Researcher: An isoleucine on a strand of the bacterial chemotaxis protein CheW offers a binder both its backbone and its greasy side chain. How does our nanobody meet it?

The target is: MNDKNKSVSEELQLVVFRLADEEFALDISQVREIIRMQEITPMPKAPDFITGVLNLRGQIVAVMDLAQRFAIKNSLRTDIARIIIVEVGDSKIGLIVDEVPEVIRMSLNDMEPTPAMIESKVHAEFIKGVGKFQDRLIIVLDAGSILSKEESAHLPVQTEQ

The starting nanobody is: QVQLQESGGGLVQAGGSLRLSCTVSGRISNIPIMGWFRQAAGKGREFVAAMDWFNGNRYHTDSVKGRFTISKDSAKNTMYLQMNSLKPEDTAVYYCAHSLFGDGPESPNYYANWGQGTQVTVSS

Predicted complex (target, then binder):
């Protein structure tokens, strides 16, 4: 048994996803499941970045187009697009992303503070940091911070089933 | 965190049977796919079987079809692998795992949490 793994570093388990040419990730603890694209019912009163709602086994889940939220150009929705279901407060929200290729394990030692250039592209409050994995740079997000308090007030409250 | 614990492995003669159990604890309400993989000495992890937790669809690799059956007990949060007509080639460490994806049950890249494994040894 490798004693260094027991005593030295904590690991993150990350769901990696893509928006256009950029790689992002969420801590797996914030992710409930990942589903294929399905029909989304529009919400007339929703903010522009909320595409609508879907029915996930009897639960109503608001769906956000994450590329629109981040103003990312050249995002293309194809048949490999997915919806990442995350928890925000007492609600679930679906995040439309271009692809979810893998789940990875990464040492906290490979996390770096967010460079200023990245903070200007994606709101700093959404970002936990930037991870380096196999020569890839991955922007690690905090799902709990993707919506402001005001924006969260417009989401349906989930009843635990 | 989801935590997985396998049990039920052991030594059995060829032609015999074993039932493996995988107990799931922690945050489990949204587990769409549960699967079994195995790893023989010196080899990579091989897909054995999987089950869609919600609709009950079952998937088995060709070499175990008709011999192994995956099932669940939702009240106990436990998945089972009933292994009949065991062969020496089935000797391996068996792992349960859960996937956050509702598709791709044979792809290990989609599985998030893995158990510690339970040894199955089939003697001739």

Modeller: That is I34, numbering each chain sequentially. Structures and binding effects here are computed, not observed. In CDR3, binder L100 and G102 form backbone hydrogen bonds with I34, F101 rests against it, and D103 makes salt bridges to target R36 and R82. CDR1 lies by target R32, and CDR2 by R57.

Researcher: Each step modifies the best design so far. What about P to G at position 32, L to V at position 100 and F to V at position 101?

Modeller: That is predicted to weaken binding greatly, and no reliable pose emerges. Binder P32 lay against target E33, L100 against I28, V31 and I34, and F101 against I34 and V100. Smaller side chains may leave those surfaces uncovered.

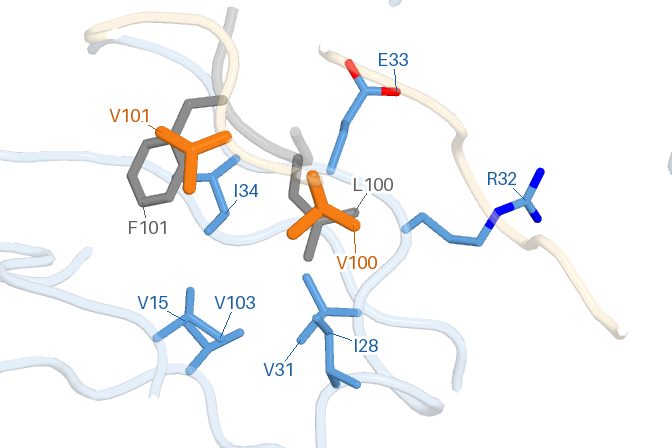
L to V at position 100 and F to V at position 101 near target I28, V31 and I34, with old side chains gray, new ones orange and target residues blue. Dashes in these pictures mark polar contacts in a single prediction; only those that persist from model to model count as bonds in the text.

Researcher: R to S at position 27, F to L at position 101 and D to A at position 103?

Modeller: It ranks far lower, with uncertain placement. The aromatic ring goes, as do the charges that paired binder R27 with target E87 and binder D103 with R36 and R82. Any of these losses could matter.

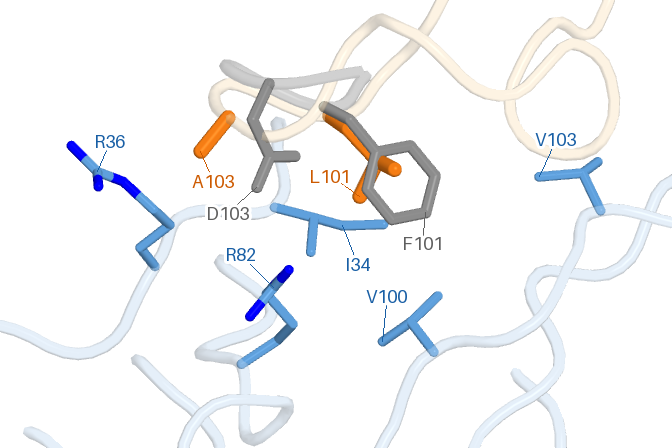
F to L at position 101 and D to A at position 103 near target I34, R36 and R82.

Researcher: F to Y at position 101 alone?

Modeller: This is a poorer predicted binder. It only adds a hydroxyl to the ring touching target I34 and V100, and without a trustworthy pose the cause is unclear.

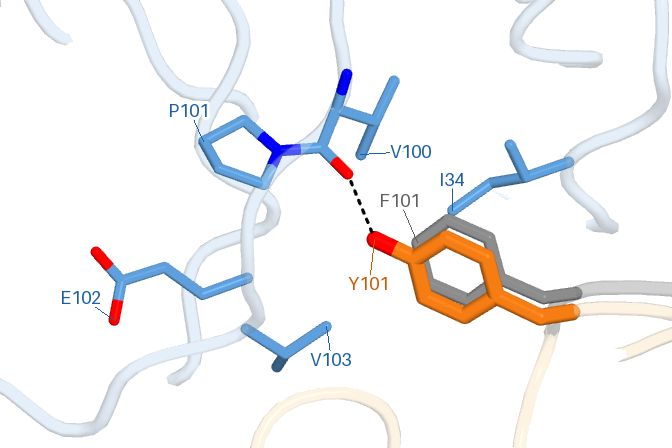
F to Y at position 101 beside target I34, V100 and E102.

Researcher: R to I at position 27, G to A at position 102 and N to F at position 109?

Modeller: Predicted binding is essentially unchanged, so we keep the starting design. Binder A102 and F109 retain the backbone bonds to target I34 and V103, and A102 adds contact with I35. That may offset the salt bridge to target E87 lost with R27.

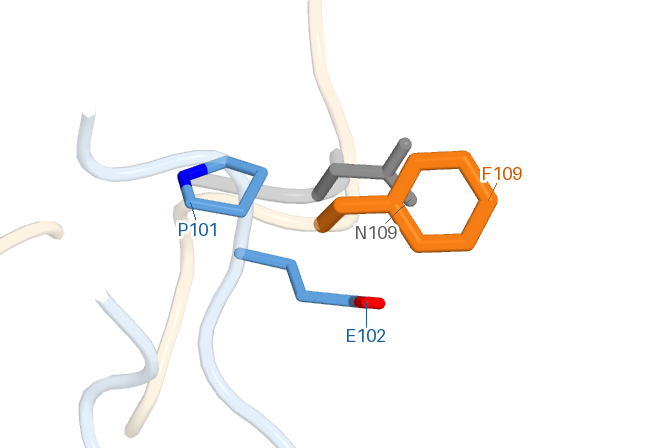
N to F at position 109 beside target P101 and E102.

Researcher: N to M at position 30, F to R at position 54 and N to S at position 109?

Modeller: The design ranks lower. Binder M30 still leans on target R32, but R54 puts a positive charge near target R57, where phenylalanine packed. The backbone bonds from binder 109 to V103 and from G102 to I34 disappear, as does L100's contact with V31, suggesting a loosened CDR3.

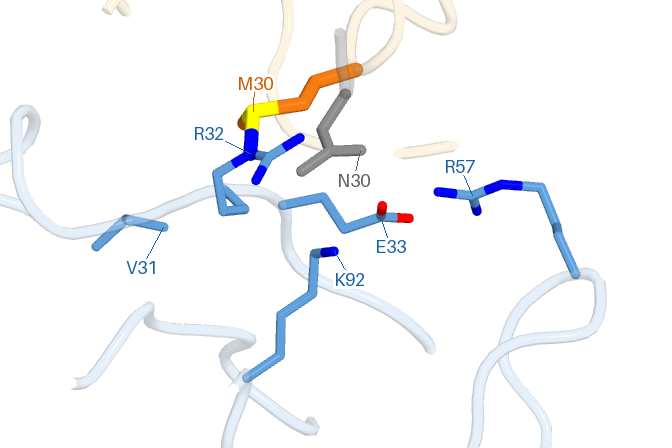
N to M at position 30 near target R32, E33 and K92.

Researcher: F to Y at position 54, D to I at position 103 and Y to N at position 110?

Modeller: It is a much poorer predicted binder, with no dependable pose. Binder F54 lay on target R57, and Y110 only grazed V100 and P101. Isoleucine cannot replace D103's salt bridges, a plausible but unisolated cause.

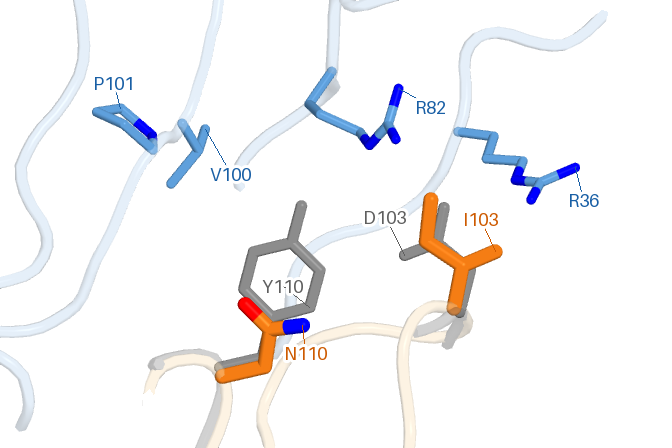
D to I at position 103 and Y to N at position 110, laid onto the earlier pose, near target R36, R82 and P101.

Researcher: S to A at position 29?

Modeller: This substitution is predicted to weaken binding. The binder's serine hydrogen-bonds to target R32, while alanine makes no lasting contact, so the hydroxyl seems useful in this design.

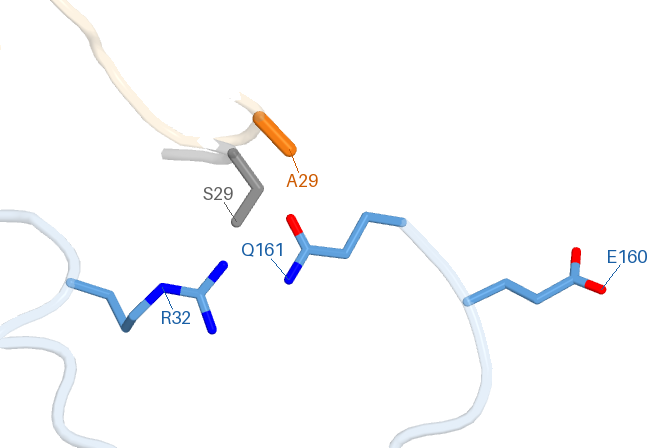
S to A at position 29 near target R32 and Q161.

Researcher: N to H at position 30, P to N at position 32 and A to L at position 112?

Modeller: That ranks far lower and cannot be placed reliably. The original residues touched target R32, E33 and Q13 respectively. Leucine might crowd the backbone bond to Q13, though the CDR1 changes could equally be responsible.

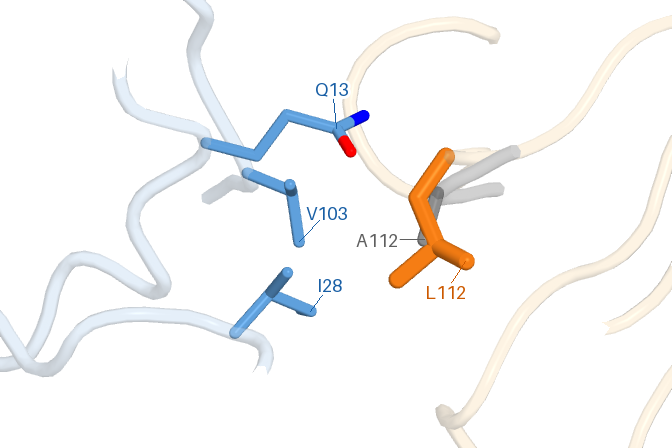
A to L at position 112 near target Q13, I28 and V103.

Researcher: F to Y at position 54, L to W at position 100 and A to G at position 112?

Modeller: Binding is predicted to weaken sharply, and the pose is unresolved. Tryptophan may be too large for leucine's place among target I28, V31 and I34. The changes beside target R57 and Q13 could also contribute.

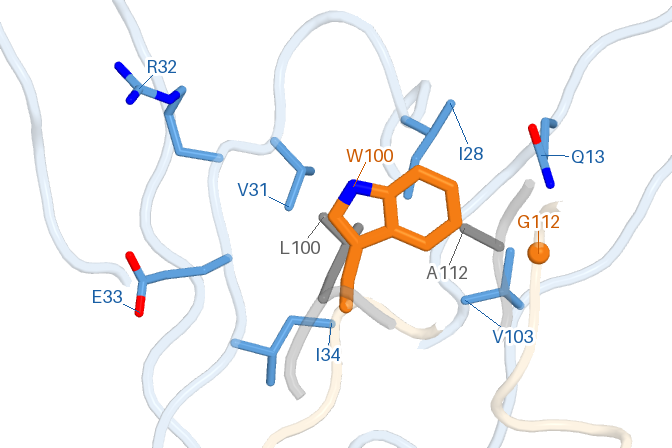
L to W at position 100 and A to G at position 112 near target Q13, I28, V31 and I34.

Researcher: R to S at position 27, F to M at position 101 and D to Y at position 103?

Modeller: It ranks lower, again without a credible pose. Methionine stays greasy where the ring met target I34, but the charges facing target E87, R36 and R82 are gone, which probably costs attraction.

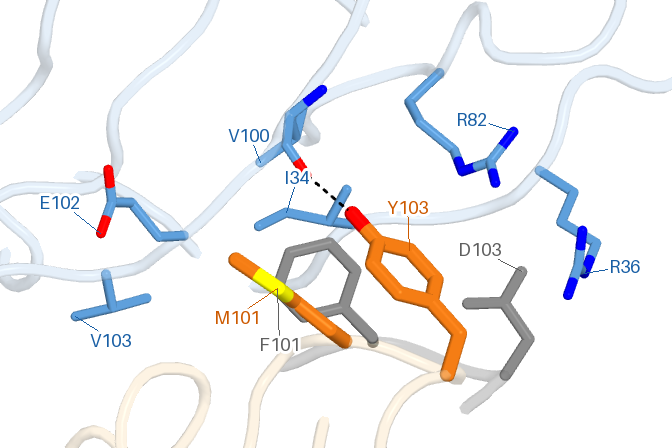
F to M at position 101 and D to Y at position 103 near target I34, R36 and R82.

Researcher: F to L at position 54, L to I at position 100 and G to L at position 102?

Modeller: This is a far poorer predicted binder, with no settled placement. Besides losing the ring against target R57, it alters both residues that bond to I34's backbone. Earlier branching at 100 or bulk at 102 might disturb that pairing.

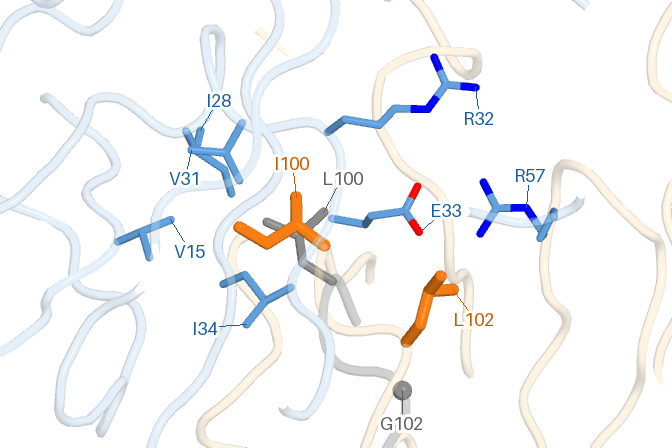
L to I at position 100 and G to L at position 102 near target I28, V31 and I34.

Researcher: N to M at position 30, F to R at position 54 and G to T at position 102?

Modeller: The step is predicted to strengthen binding and gives the best design so far. Binder T102 keeps the backbone bond to target I34, adds a side-chain hydrogen bond to that backbone and touches I35. M30 stays on target R32, while R54 packs against R57 despite their like charges and forms a salt bridge with E33. Those two substitutions ranked lower alongside S109, so having threonine at 102, keeping N109, or both seem to make the difference.

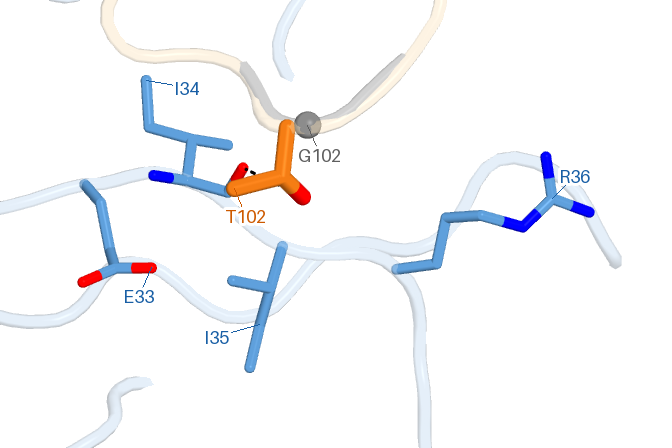
G to T at position 102 beside target I34 and I35.

Researcher: M to E at position 30, F to K at position 101 and Y to W at position 110?

Modeller: It ranks lower, despite new salt bridges from binder E30 to target R32 and K92 and a hydrogen bond from W110 to target P101's backbone. Binder K101 still touches I34 and bonds to V100's backbone, but it stops packing on V100 and brings positive charge near target R82. Binder T102 also loses contact with I35. Those costs may outweigh the gains.

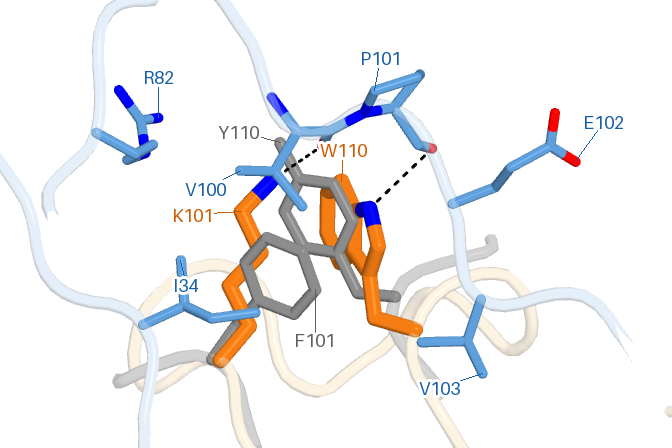
F to K at position 101 and Y to W at position 110 near target I34, R82 and P101.

Researcher: F to Y at position 101, T to S at position 102 and S to Y at position 107?

Modeller: This is a better predicted binder, and all three carry forward. Binder Y101 keeps the packing on target I34 and V100 and adds hydrogen bonds to the backbone of V100 and E102. Binder S102 gives up I35 but retains the bonding to I34, and position 107 has no persistent contact before or after. Tyrosine at 101 ranked lower in the starting design, so its value apparently depends on its surroundings.

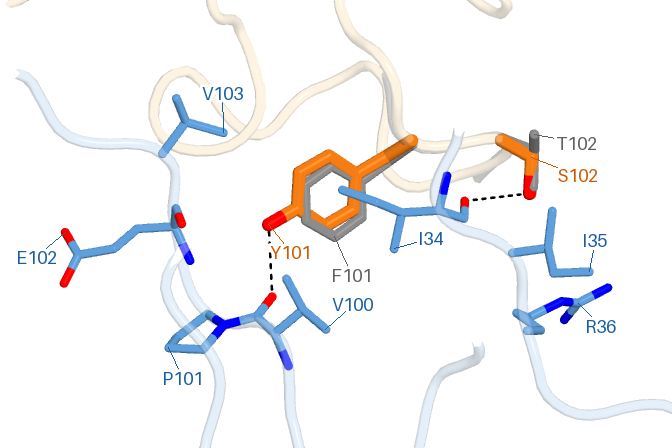
F to Y at position 101 and T to S at position 102 beside target I34, V100 and E102.

Researcher: S to Y at position 29, Y to S at position 101 and S to N at position 102?

Modeller: The ranking falls steeply, and the pose becomes uncertain. Binder S29 by now only brushes target Q161, so likelier causes are losing the ring against I34 and V100 or the hydroxyl at binder 102.

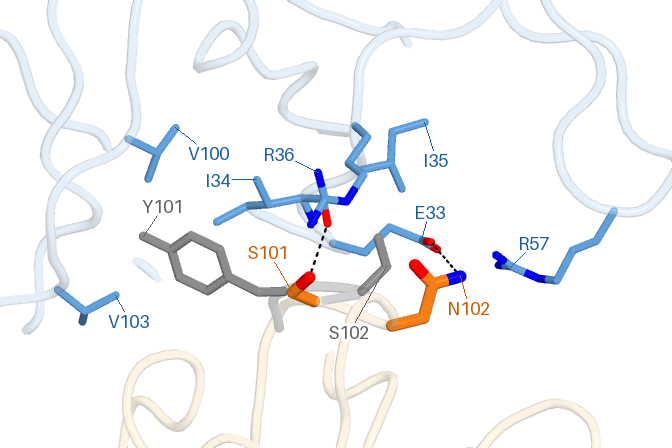
Y to S at position 101 and S to N at position 102 near target I34 and V100.

Researcher: P to V at position 32?

Modeller: It ranks higher and becomes the best design so far. The proline only skims target E33, and valine skims R32 and E33, which explains little. Binder M30 shifts from target R32 to the nonpolar I28, so replacing proline may let CDR1 settle differently.

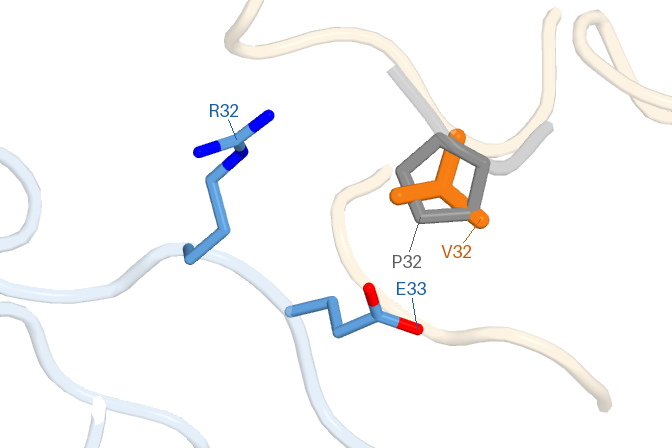
P to V at position 32 beside target R32 and E33.

Researcher: R to N at position 27, L to V at position 100 and S to N at position 102?

Modeller: That is predicted to weaken binding, although the backbone bonds to target I34 survive. Binder V100 keeps I28 but trades V31 for I34, and N102 touches I35 while losing serine's extra hydrogen bond. Binder 27 loses only a faint contact with target S29, so the CDR3 changes look more relevant.

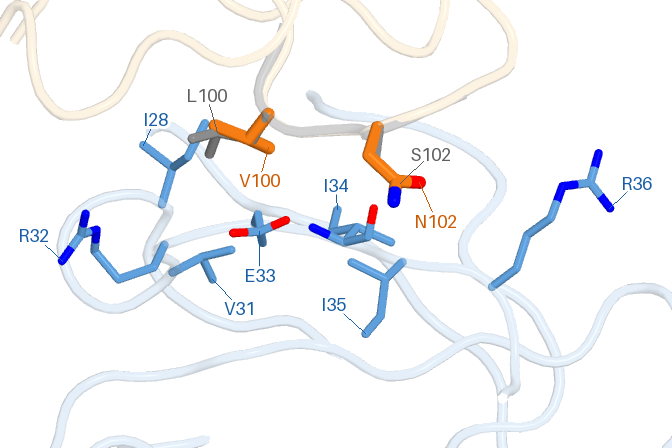
L to V at position 100 and S to N at position 102 near target I28, V31, I34 and I35.

Researcher: Which design is best overall?

Modeller: The one carrying M30, V32, R54, Y101, S102 and Y107. It is a far better predicted binder than the start, with a confidently modelled interface.

Its sequence is: QVQLQESGGGLVQAGGSLRLSCTVSGRISMIVIMGWFRQAAGKGREFVAAMDWRNGNRYHTDSVKGRFTISKDSAKNTMYLQMNSLKPEDTAVYYCAHSLYSDGPEYPNYYANWGQGTQVTVSS

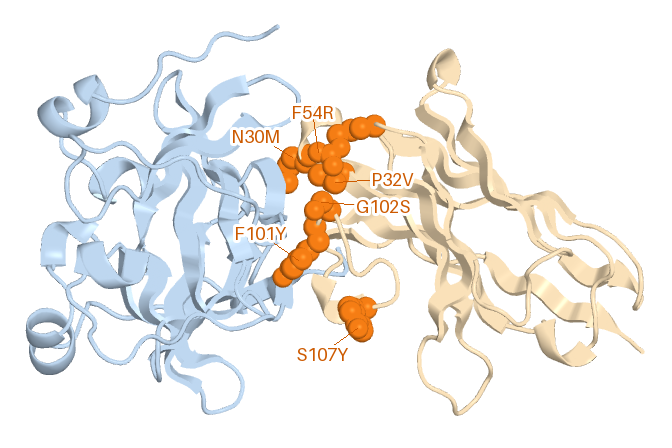
The whole final complex, with the target pale blue, the binder pale orange and side chains that differ from the start as orange spheres.

Researcher: What does this target want from a binder?

Modeller: The predictions favor a CDR3 that pairs with the backbone of target I34 and V103. On the binder, that goes with leucine at 100 against I28 and V31, an aromatic ring at 101 against I34 and V100, a small hydroxyl-bearing residue at 102, and aspartate at 103 facing R36 and R82. Binder N109 holds V103, while A112 and N113 reach Q13. Around that core, the best design sets M30 on target I28 and R54 by E33, and valine beats proline at binder 32.

The predictions lean against replacing L100, removing the ring at 101, going beyond threonine's size at 102 or dropping the charge at 103, though each of those changes came with others. Extra salt bridges at the edge do not guarantee a better predicted binder.